# Reshaping a minibinder against xanthine phosphoribosyltransferase

Target, xanthine phosphoribosyltransferase from a Clostridiales bacterium: MRALRQAIKESGIGIGTDIVKVSSFLNHGLDTGLLFEMGEAVARHFEADHPELVMTVEASGIALALTTAHALGNLPVVFCKKTPAKNLDDASYTTSCTSFTRGTNYMMRCEKNLIKPNTRVLIVDDFLANGAAIRGMLDIISQAQAIPVGAAVAIEKGFQPGGQQLRHEGIKLLSLSIVQEIRDGVIHLKDD

Starting binder: SEEEEEKEEIKEEIEWLKEIVEAFERNITFLLKRGMNNSPQIKYYKIRRKVSRGEIEELEERLR

The predicted pose of the binder on its target:
């Protein structure tokens, strides 16, 4: 997506080898024109999969999820909440993004009444790094006996394993941009 | 003790992974009933089930 690549080049900040800062247009600040263009691009990619619900996780993924759902014909959006493990109840599907071997430390939850069985669900998020958020949402979709049609992200960190692993495992994954590396403060995008 | 606390954390992780495996198994069965035998969704959940079972085995070895 050309507009997103341009925004990353003009306003994105690379820090060290692993941080992509996009606070002027995607995270802290929001560029509404860009967000609606991104929503249209995601919608065009997934419309043939007939999604019925867009799912994301709080907080920064909600904006792209909203514009995507709008472009798909005003689908409902559901976002998962991050929560401490010990305040769970039977009204929510839950999963842990905590692994003794992986070091990710949060619980993800979604109220059961928000996802009906057989619902075709498109996952949307702003970033993809190691894939923990998308895997958590795939787990919640499994618990709900719903159907994940795929996942879309604005920015994939291509130097981390999440995108490659998810694609290898059969997930239809659209990344609107892929960061190949960060070197000397410069963000290098795939297909530049 | 620190060793006993570590073993309890490992046991809790094993129990959580078993619940996750059961959820994958239920969804795989559900998808098979819908005739989605070769779907990417079944492929994904079968792979994750295998990975989680491997993690359980690894953690169980550490308790011995």
């Amino acid at each position: 997506m050309r507009a997103l690549r341009q925004a990353i080049k003009e306003s994105g900040i690379g820090i060290g080898t692993d941080i992509v800062k996009v606070s002027s247009f995607l995270n802290h600040g929001l560029d509404t024109g860009l967000l609606f263009e991104m929503g249209e691009a995601v919608a065009r990619h997934f419309e043939a999969d007939h999604p019925e619900l867009v799912m994301t996780v709080e907080a920064s993924g909600i904006a792209l999820a909203l514009t995507t759902a709008h472009a798909l014909g005003n689908l409902p959006v559901v976002f998962c909440k991050k929560t401490p493990a010990k305040n769970l109840d039977d009204a929510s599907y839950t999963t842990s993004c905590t692994s003794f071997t992986r070091g990710t430390n949060y619980m993800m939850r979604c109220e059961k009444n928000l996802i009906k069985p057989n619902t075709r669900v498109l996952i949307v998020d702003d970033f993809l790094a190691n894939g923990a958020a998308i895997r958590g949402m795939l787990d919640i979709i499994s618990q709900a006996q719903a159907i994940p049609v795929g996942a879309a992200v604005a920015i994939e960190k291509g130097f981390q394993p999440g995108g490659q692993q998810l694609r290898h495992e059969g997930i239809k994954l659209l990344s609107l941009s892929i960061v190949q590396e960060i070197r000397d403060g410069v963000i290098h995008l795939k297909d530049d | 003790s620190e060793e006993e606390e570590e073993k309890e954390e490992i046991k809790e992780e094993i129990e959580w992974l078993k619940e996750i495996v059961e959820a994958f198994e239920r969804n795989i069965t559900f998808l098979l009933k819908r005739g989605m035998n070769n779907s990417p969704q079944i492929k994904y959940y079968k792979i994750r089930r295998k990975v989680s079972r491997g993690e359980i085995e690894e953690l169980e070895e550490r308790l011995r």

The binder is 64 residues long, so every higher residue number below belongs to the target. Its two helices lie against the target helix carrying R135, L138, D139 and S142, the following loop with Q145, I147 and P148, and a neighbouring patch around E169.

All structures and binding outcomes here are computed, not measured. Each variant is built on the best design so far, the incumbent, and compared with it.

## I10→L/E13→K/M36→I

On helix 1, I10 has no steady target contact and E13 grazes S99. The loop residue M36 brushes I147. Where is this variant predicted to rank?

Result: Below the incumbent.

No reliable binding pose emerges. Such faint original contacts do not explain the loss.

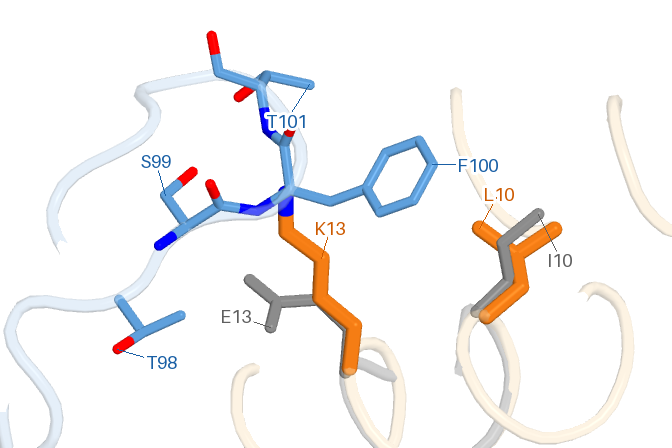
E13→K and I10→L overlaid on the earlier pose near target S99 and F100, with old side chains gray, new ones orange and target residues blue. Dashes in these pictures mark polar contacts in a single prediction; the discussion ignores those that don't recur across predictions.

## E13→M/L31→P/Y44→H/Y45→F

E13 and L31 skim S99 and I147, respectively. On helix 2, Y44 hydrogen-bonds to R135, rests against L138, E169 and I171, and links backbone to backbone with E169. Y45 hydrogen-bonds to the L138 backbone and leans on S142 and P148. Is this bad news for binding?

Result: Yes, predicted binding suffers.

The binder cannot be placed with confidence. Proline may disrupt helix 1, and histidine may underfill Y44's site, but neither is tested alone.

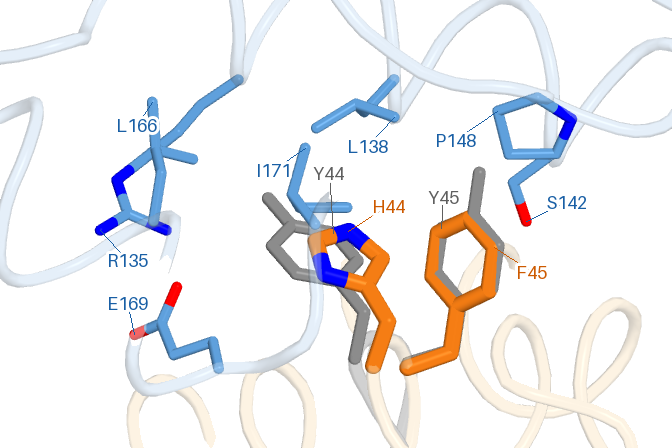
Y44→H and Y45→F overlaid on the earlier pose near target R135, L138, P148 and E169.

## R34→K

R34, on helix 1, only brushes N118 and I147. Is the prediction a gain, a loss or neutral?

Result: A loss.

The pose becomes uncertain although the positive charge is kept. Arginine's broader, flat tip may matter, but its sparse contacts offer little explanation.

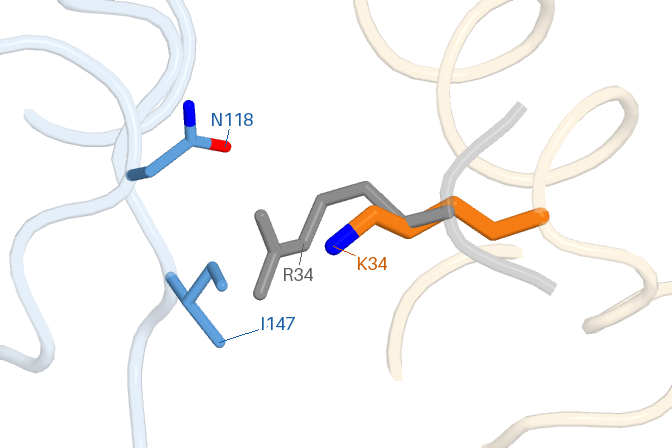
R34→K beside target N118 and I147.

## N27→R/K43→E/Y44→S

N27, on helix 1, sits against S142. On helix 2, K43 hydrogen-bonds to the H168 backbone and touches E169, while Y44 lies among L138, E169 and I171. Do we lose affinity?

Result: Yes, predicted affinity falls.

No convincing pose is found. Serine cannot cover the surface an aromatic ring does, and glutamate brings negative charge near E169. Either could contribute, as could the larger R27.

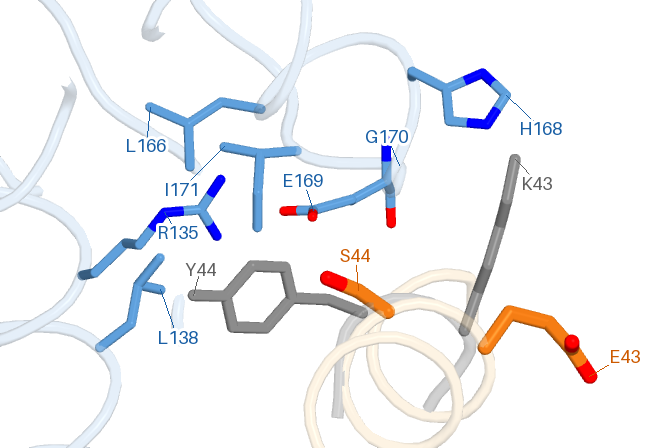
Y44→S and K43→E overlaid on the earlier pose near target L138, H168, E169 and I171.

## I10→Y/L31→Y/R34→Q/Q41→W

I10 makes no lasting contact, and L31 and R34 graze the I147 area. Q41, on helix 2, lies against I147 and P148 and hydrogen-bonds to the P148 backbone. How should this variant rank in predicted binding?

Result: Below the incumbent.

Its placement is unreliable. New aromatic rings at 31 and 41 may crowd the I147 loop, though the cause is not isolated.

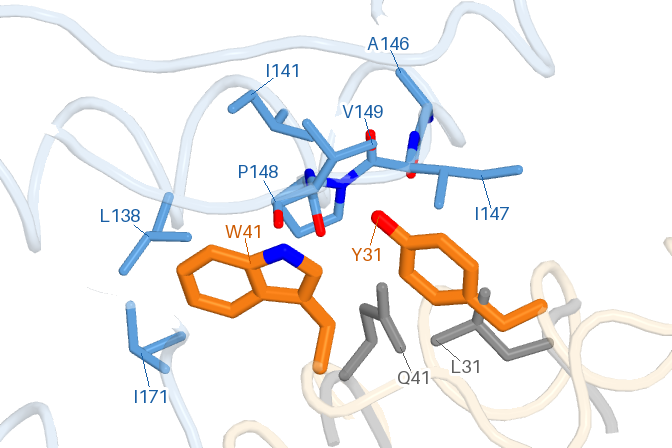
Q41→W and L31→Y overlaid on the earlier pose near target I147 and P148.

## I10→F/E13→A/P40→A/Y44→A

I10 and E13 contribute little contact. P40, early in helix 2, rests on G170, and Y44 fills the adjacent site. Does this spell trouble?

Result: Yes, binding is expected to weaken.

Again there is no dependable pose. Histidine, serine and alanine at 44 have all appeared in losing variants, suggesting that the large ring matters, although each came with other substitutions.

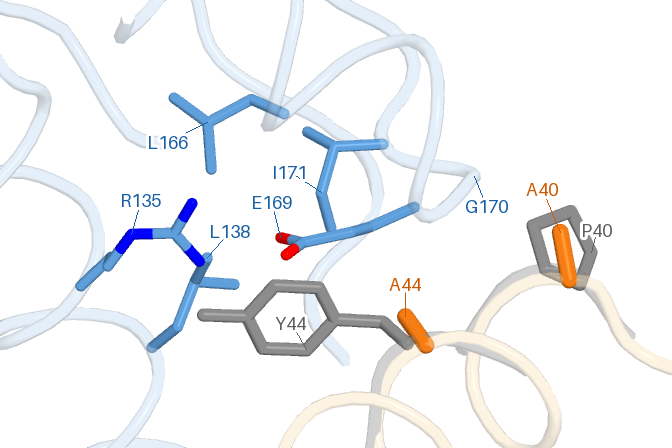
Y44→A and P40→A overlaid on the earlier pose near target L138, E169, G170 and I171.

## I20→K/F24→Y/Y45→F

On helix 1, I20 grazes D139, and F24 grazes both D139 and S142. Y45 covers S142 and P148 and hydrogen-bonds to the L138 backbone. Gain, loss or neutral?

Result: A large predicted gain, and this variant becomes the incumbent.

Y24 settles against S142, while K20 still only skims D139. F45 keeps the ring contacts without the hydrogen bond. The F30 contact with Q145 and the Y44 bond to R135 also disappear.

Lysine and tyrosine may suit the polar surface around D139 better than purely hydrophobic groups, but no single substitution can take the credit. Y45→F was also in an earlier losing variant, so a group's outcome need not apply to each member.

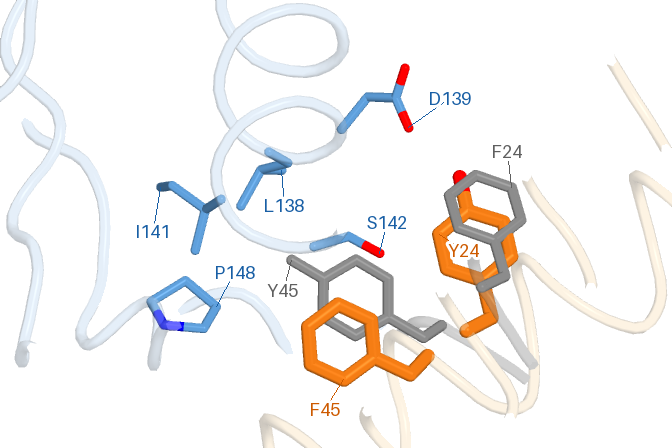
Y45→F and F24→Y beside target L138, D139, S142 and P148.

## P40→T

P40 still rests on G170. Does threonine cost affinity?

Result: Yes, computed affinity drops.

T40 touches G170 too, so the contacts leave this unexplained. Its branched side chain may fit the start of the helix less comfortably.

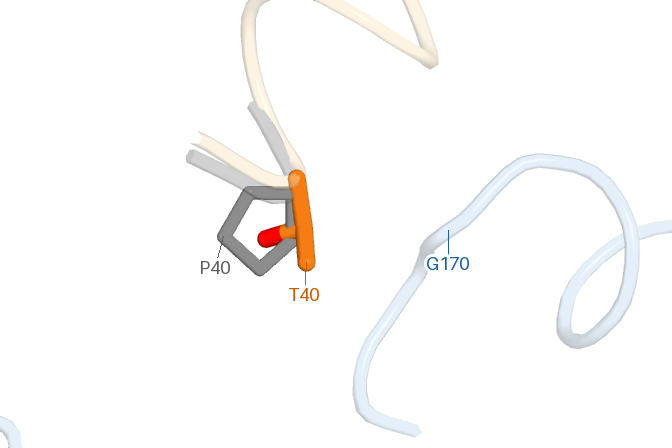
P40→T beside target G170.

## N27→L/P40→F/Q41→D

In the incumbent, N27 hydrogen-bonds to both the side chain and backbone of S142. P40 meets G170, and Q41 lies along I147 and P148, bonding to the latter's backbone. Where does the prediction place this variant?

Result: Far below the incumbent.

No trustworthy pose remains. Leucine's side chain cannot hydrogen-bond, phenylalanine adds bulk near G170, and aspartate puts charge by a nonpolar patch. Any of these could be responsible.

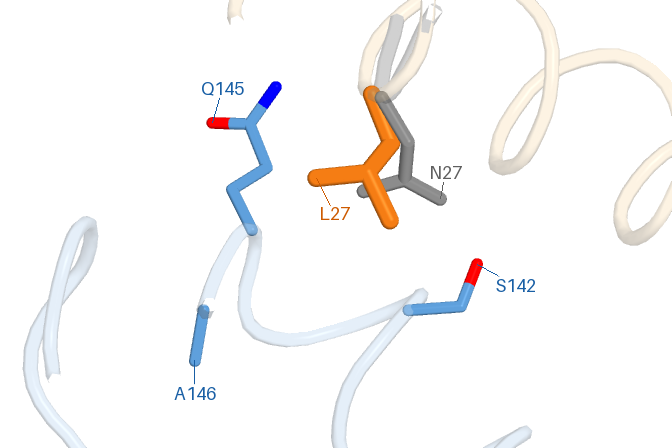
N27→L overlaid on the earlier pose near target S142, Q145 and A146.

## F30→M

F30, on helix 1, presses against N118 and I147. Is methionine bad news here?

Result: No, predicted binding rises sharply, giving a new incumbent.

M30 keeps I147 and lets go of N118. R34 now rests on I147 too, despite nearing the like-charged R120, and R48 loses its close fit against R135. This substitution stands alone, so the gain is its own. A flexible hydrophobic chain probably fits around I147 better than a rigid ring.

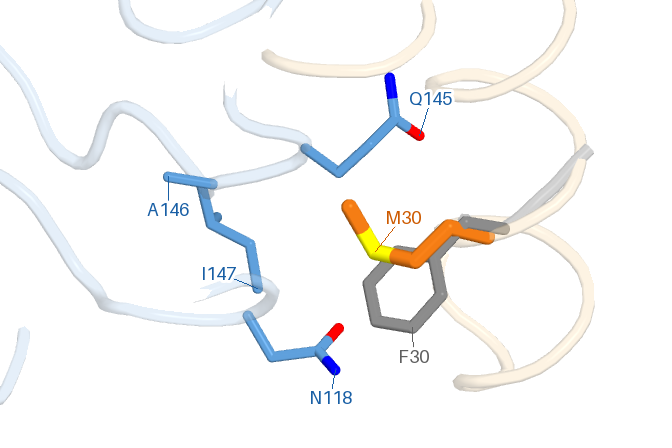
F30→M beside target N118, Q145 and I147.

## W16→D/E19→F/N27→S/P40→G

On helix 1, W16 now lies against T94 and T95, E19 has no steady partner, and N27 bonds to S142. P40 sits on G170. Is the expected effect a gain, a loss or neutral?

Result: A gain, and all four substitutions carry forward.

D16 forms a salt bridge with K86, F19 lies against Q143, and S27 preserves the hydrogen bonding to S142. G40 only brushes E169 and G170. Elsewhere, K20 gains a salt bridge with D139, and A23 nestles against S142 with a backbone hydrogen bond. Better charge pairing and a closer fit of helix 1 plausibly help, though the contributions cannot be separated.

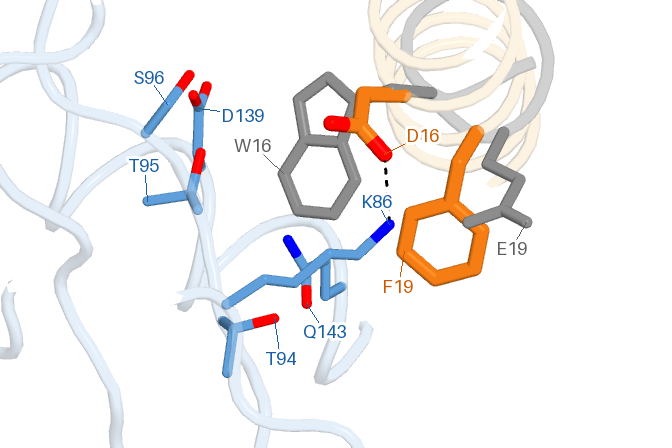
W16→D and E19→F near target K86, T94, T95 and Q143.

## E58→H

E58, late in helix 2, touches the target's F100. Do we give up affinity?

Result: No, predicted affinity is about the same, and the incumbent stays.

H58 has no steady target contact, which suggests that this peripheral interaction is dispensable.

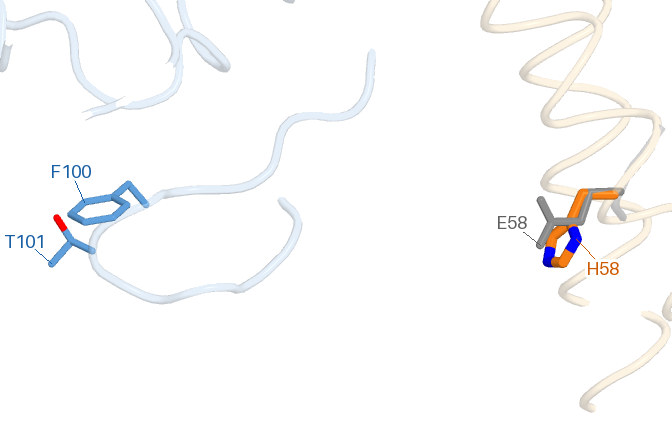
E58→H near target F100 and T101.

## E13→D/F19→Y/K20→T/R26→E

Along helix 1, E13 now contacts F100, F19 covers Q143, K20 pairs with D139, and R26 lies against Q145. How does this variant rank in the prediction?

Result: Far below the incumbent.

The binder has no clear pose. Removing positive charges and adding a negative one may make this face less suited to the surface around D139, but the individual effects are unknown.

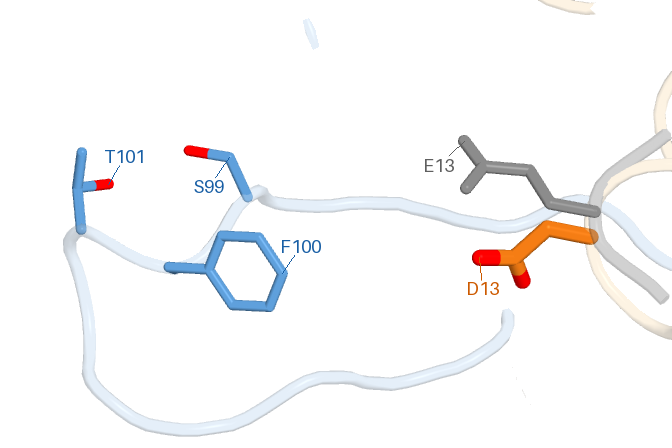
E13→D near target S99, F100 and T101.

## E5→R/I28→V/Q41→A/I47→T

E5 and I28, on helix 1, have no lasting target contact. Q41 touches P148 and bonds to its backbone, while I47, on helix 2, rests against E169. Is this bad news?

Result: No, it is roughly neutral for predicted binding, and the incumbent stays.

R5 and V28 still lack partners. A41 keeps touching P148 without the hydrogen bond, T47 keeps E169, and M36 picks up I147. The Q41 bond therefore looks optional here, so the earlier tryptophan and aspartate variants may have suffered from bulk, charge or their other substitutions.

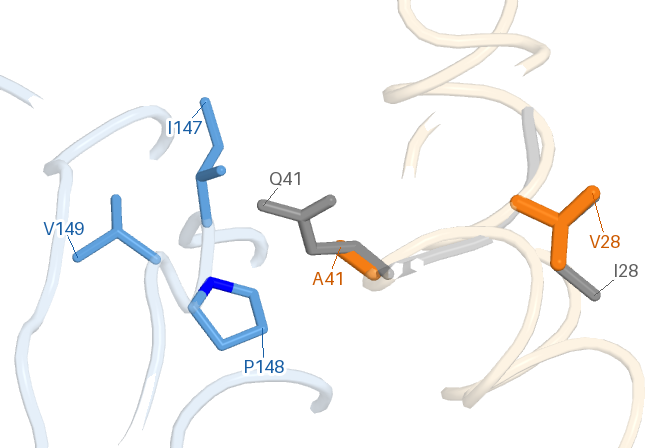
Q41→A and I28→V near target I147, P148 and V149.

## K20→I/R26→Q/E58→Q

K20 forms a salt bridge with D139, R26 leans on Q145, and E58 meets F100. Gain, loss or neutral?

Result: About neutral in the prediction, so nothing carries forward.

I20 lies against D139 and Q143, while Q26 and Q58 only skim their old partners. The new contact may offset the lost salt bridge. Positive charge at 20 and 26 appears nonessential, so its removal alone is unlikely to explain the steep fall with K20→T and R26→E.

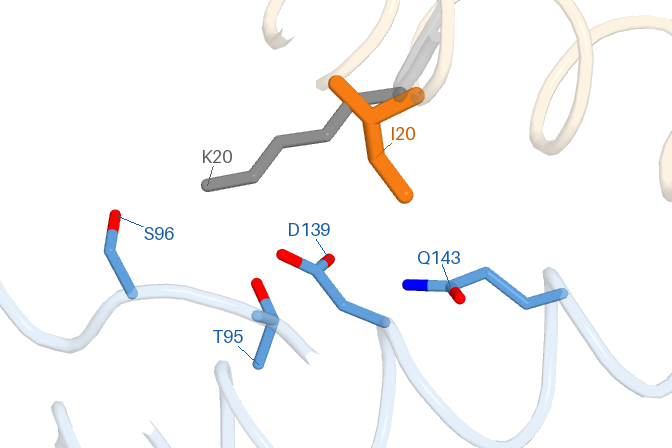
K20→I near target D139 and Q143.

## L31→S

L31 now sits firmly against I147. Does serine lose us affinity?

Result: Yes, modelled affinity falls.

S31 makes no steady contact, and M30 loses I147 as well. Leucine probably supports a small hydrophobic cluster that short, polar serine cannot maintain. Proline and tyrosine also appeared here in losing variants, consistent with shape mattering too.

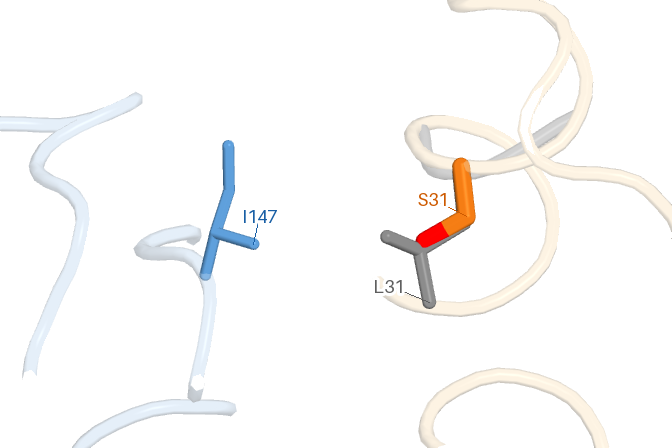
L31→S beside target I147.

## F19→L/Y24→N/F45→K/I47→K

F19 covers Q143, and Y24 now lies against D139 and hydrogen-bonds to it. F45 rests on S142 and P148, and I47 on E169. Where is this variant expected to rank?

Result: Far below the incumbent, which stays.

No credible pose is found. The variant strips aromatic rings from both helices and may bury a charge against P148, either of which could undermine the fit.

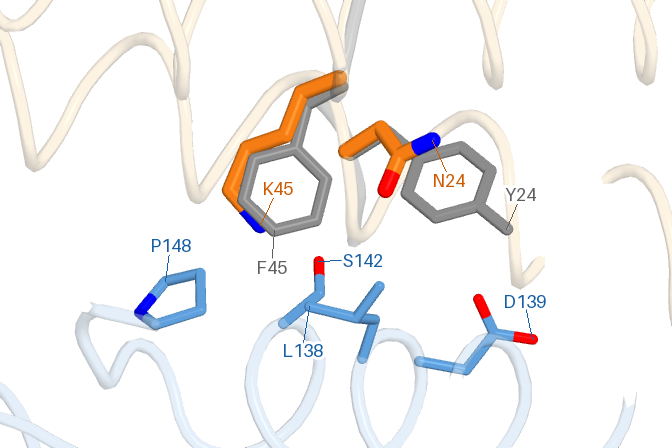
F45→K and Y24→N overlaid on the earlier pose near target L138, D139, S142 and P148.

## The overall best design

The best design combines I20→K/F24→Y/Y45→F, then F30→M, then W16→D/E19→F/N27→S/P40→G. It is predicted to bind far better than the start, with a confidently modelled interface.

Final binder: SEEEEEKEEIKEEIEDLKFKVEAYERSITMLLKRGMNNSGQIKYFKIRRKVSRGEIEELEERLR

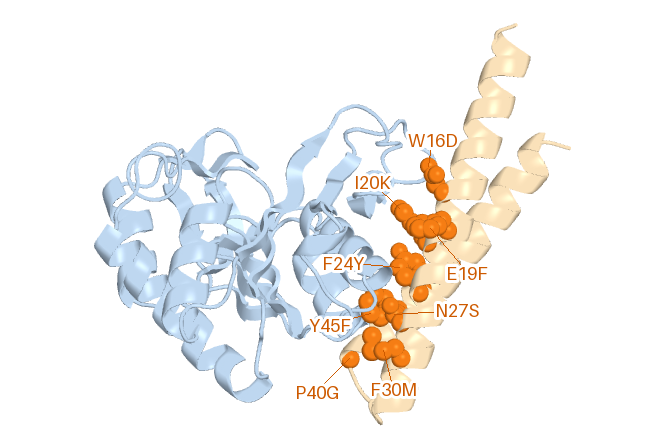
The final complex, with the target pale blue, the binder pale orange and side chains that differ from the start as orange spheres.

## What this target wants

The clearest evidence concerns the target's I147, where the predictions favor flexible methionine at binder position 30 and leucine at 31. Arginine at nearby 34 also fares better than lysine, for unclear reasons.

Elsewhere, the evidence comes mostly from grouped substitutions. On helix 2, the predictions favor aromatic rings: Y44 among L138, E169 and I171, and F45 over S142 and P148. K43 and R48 supply positive charge near E169. On helix 1, they favor compact side chains facing S142, with A23 fitting closely and S27 hydrogen-bonding. Y24 bonds to D139, F19 covers Q143, and D16 pairs with K86.

There appears to be latitude at 20 (lysine or isoleucine), 26 (arginine or glutamine), 41 (glutamine or alanine), 47 (isoleucine or threonine) and 58. The predictions disfavor serine at 31 and threonine at 40, where the best design has glycine. More tentatively, they argue against shrinking Y44, putting charge at 45, placing bulky rings at 31, 40 or 41, and introducing proline within helix 1.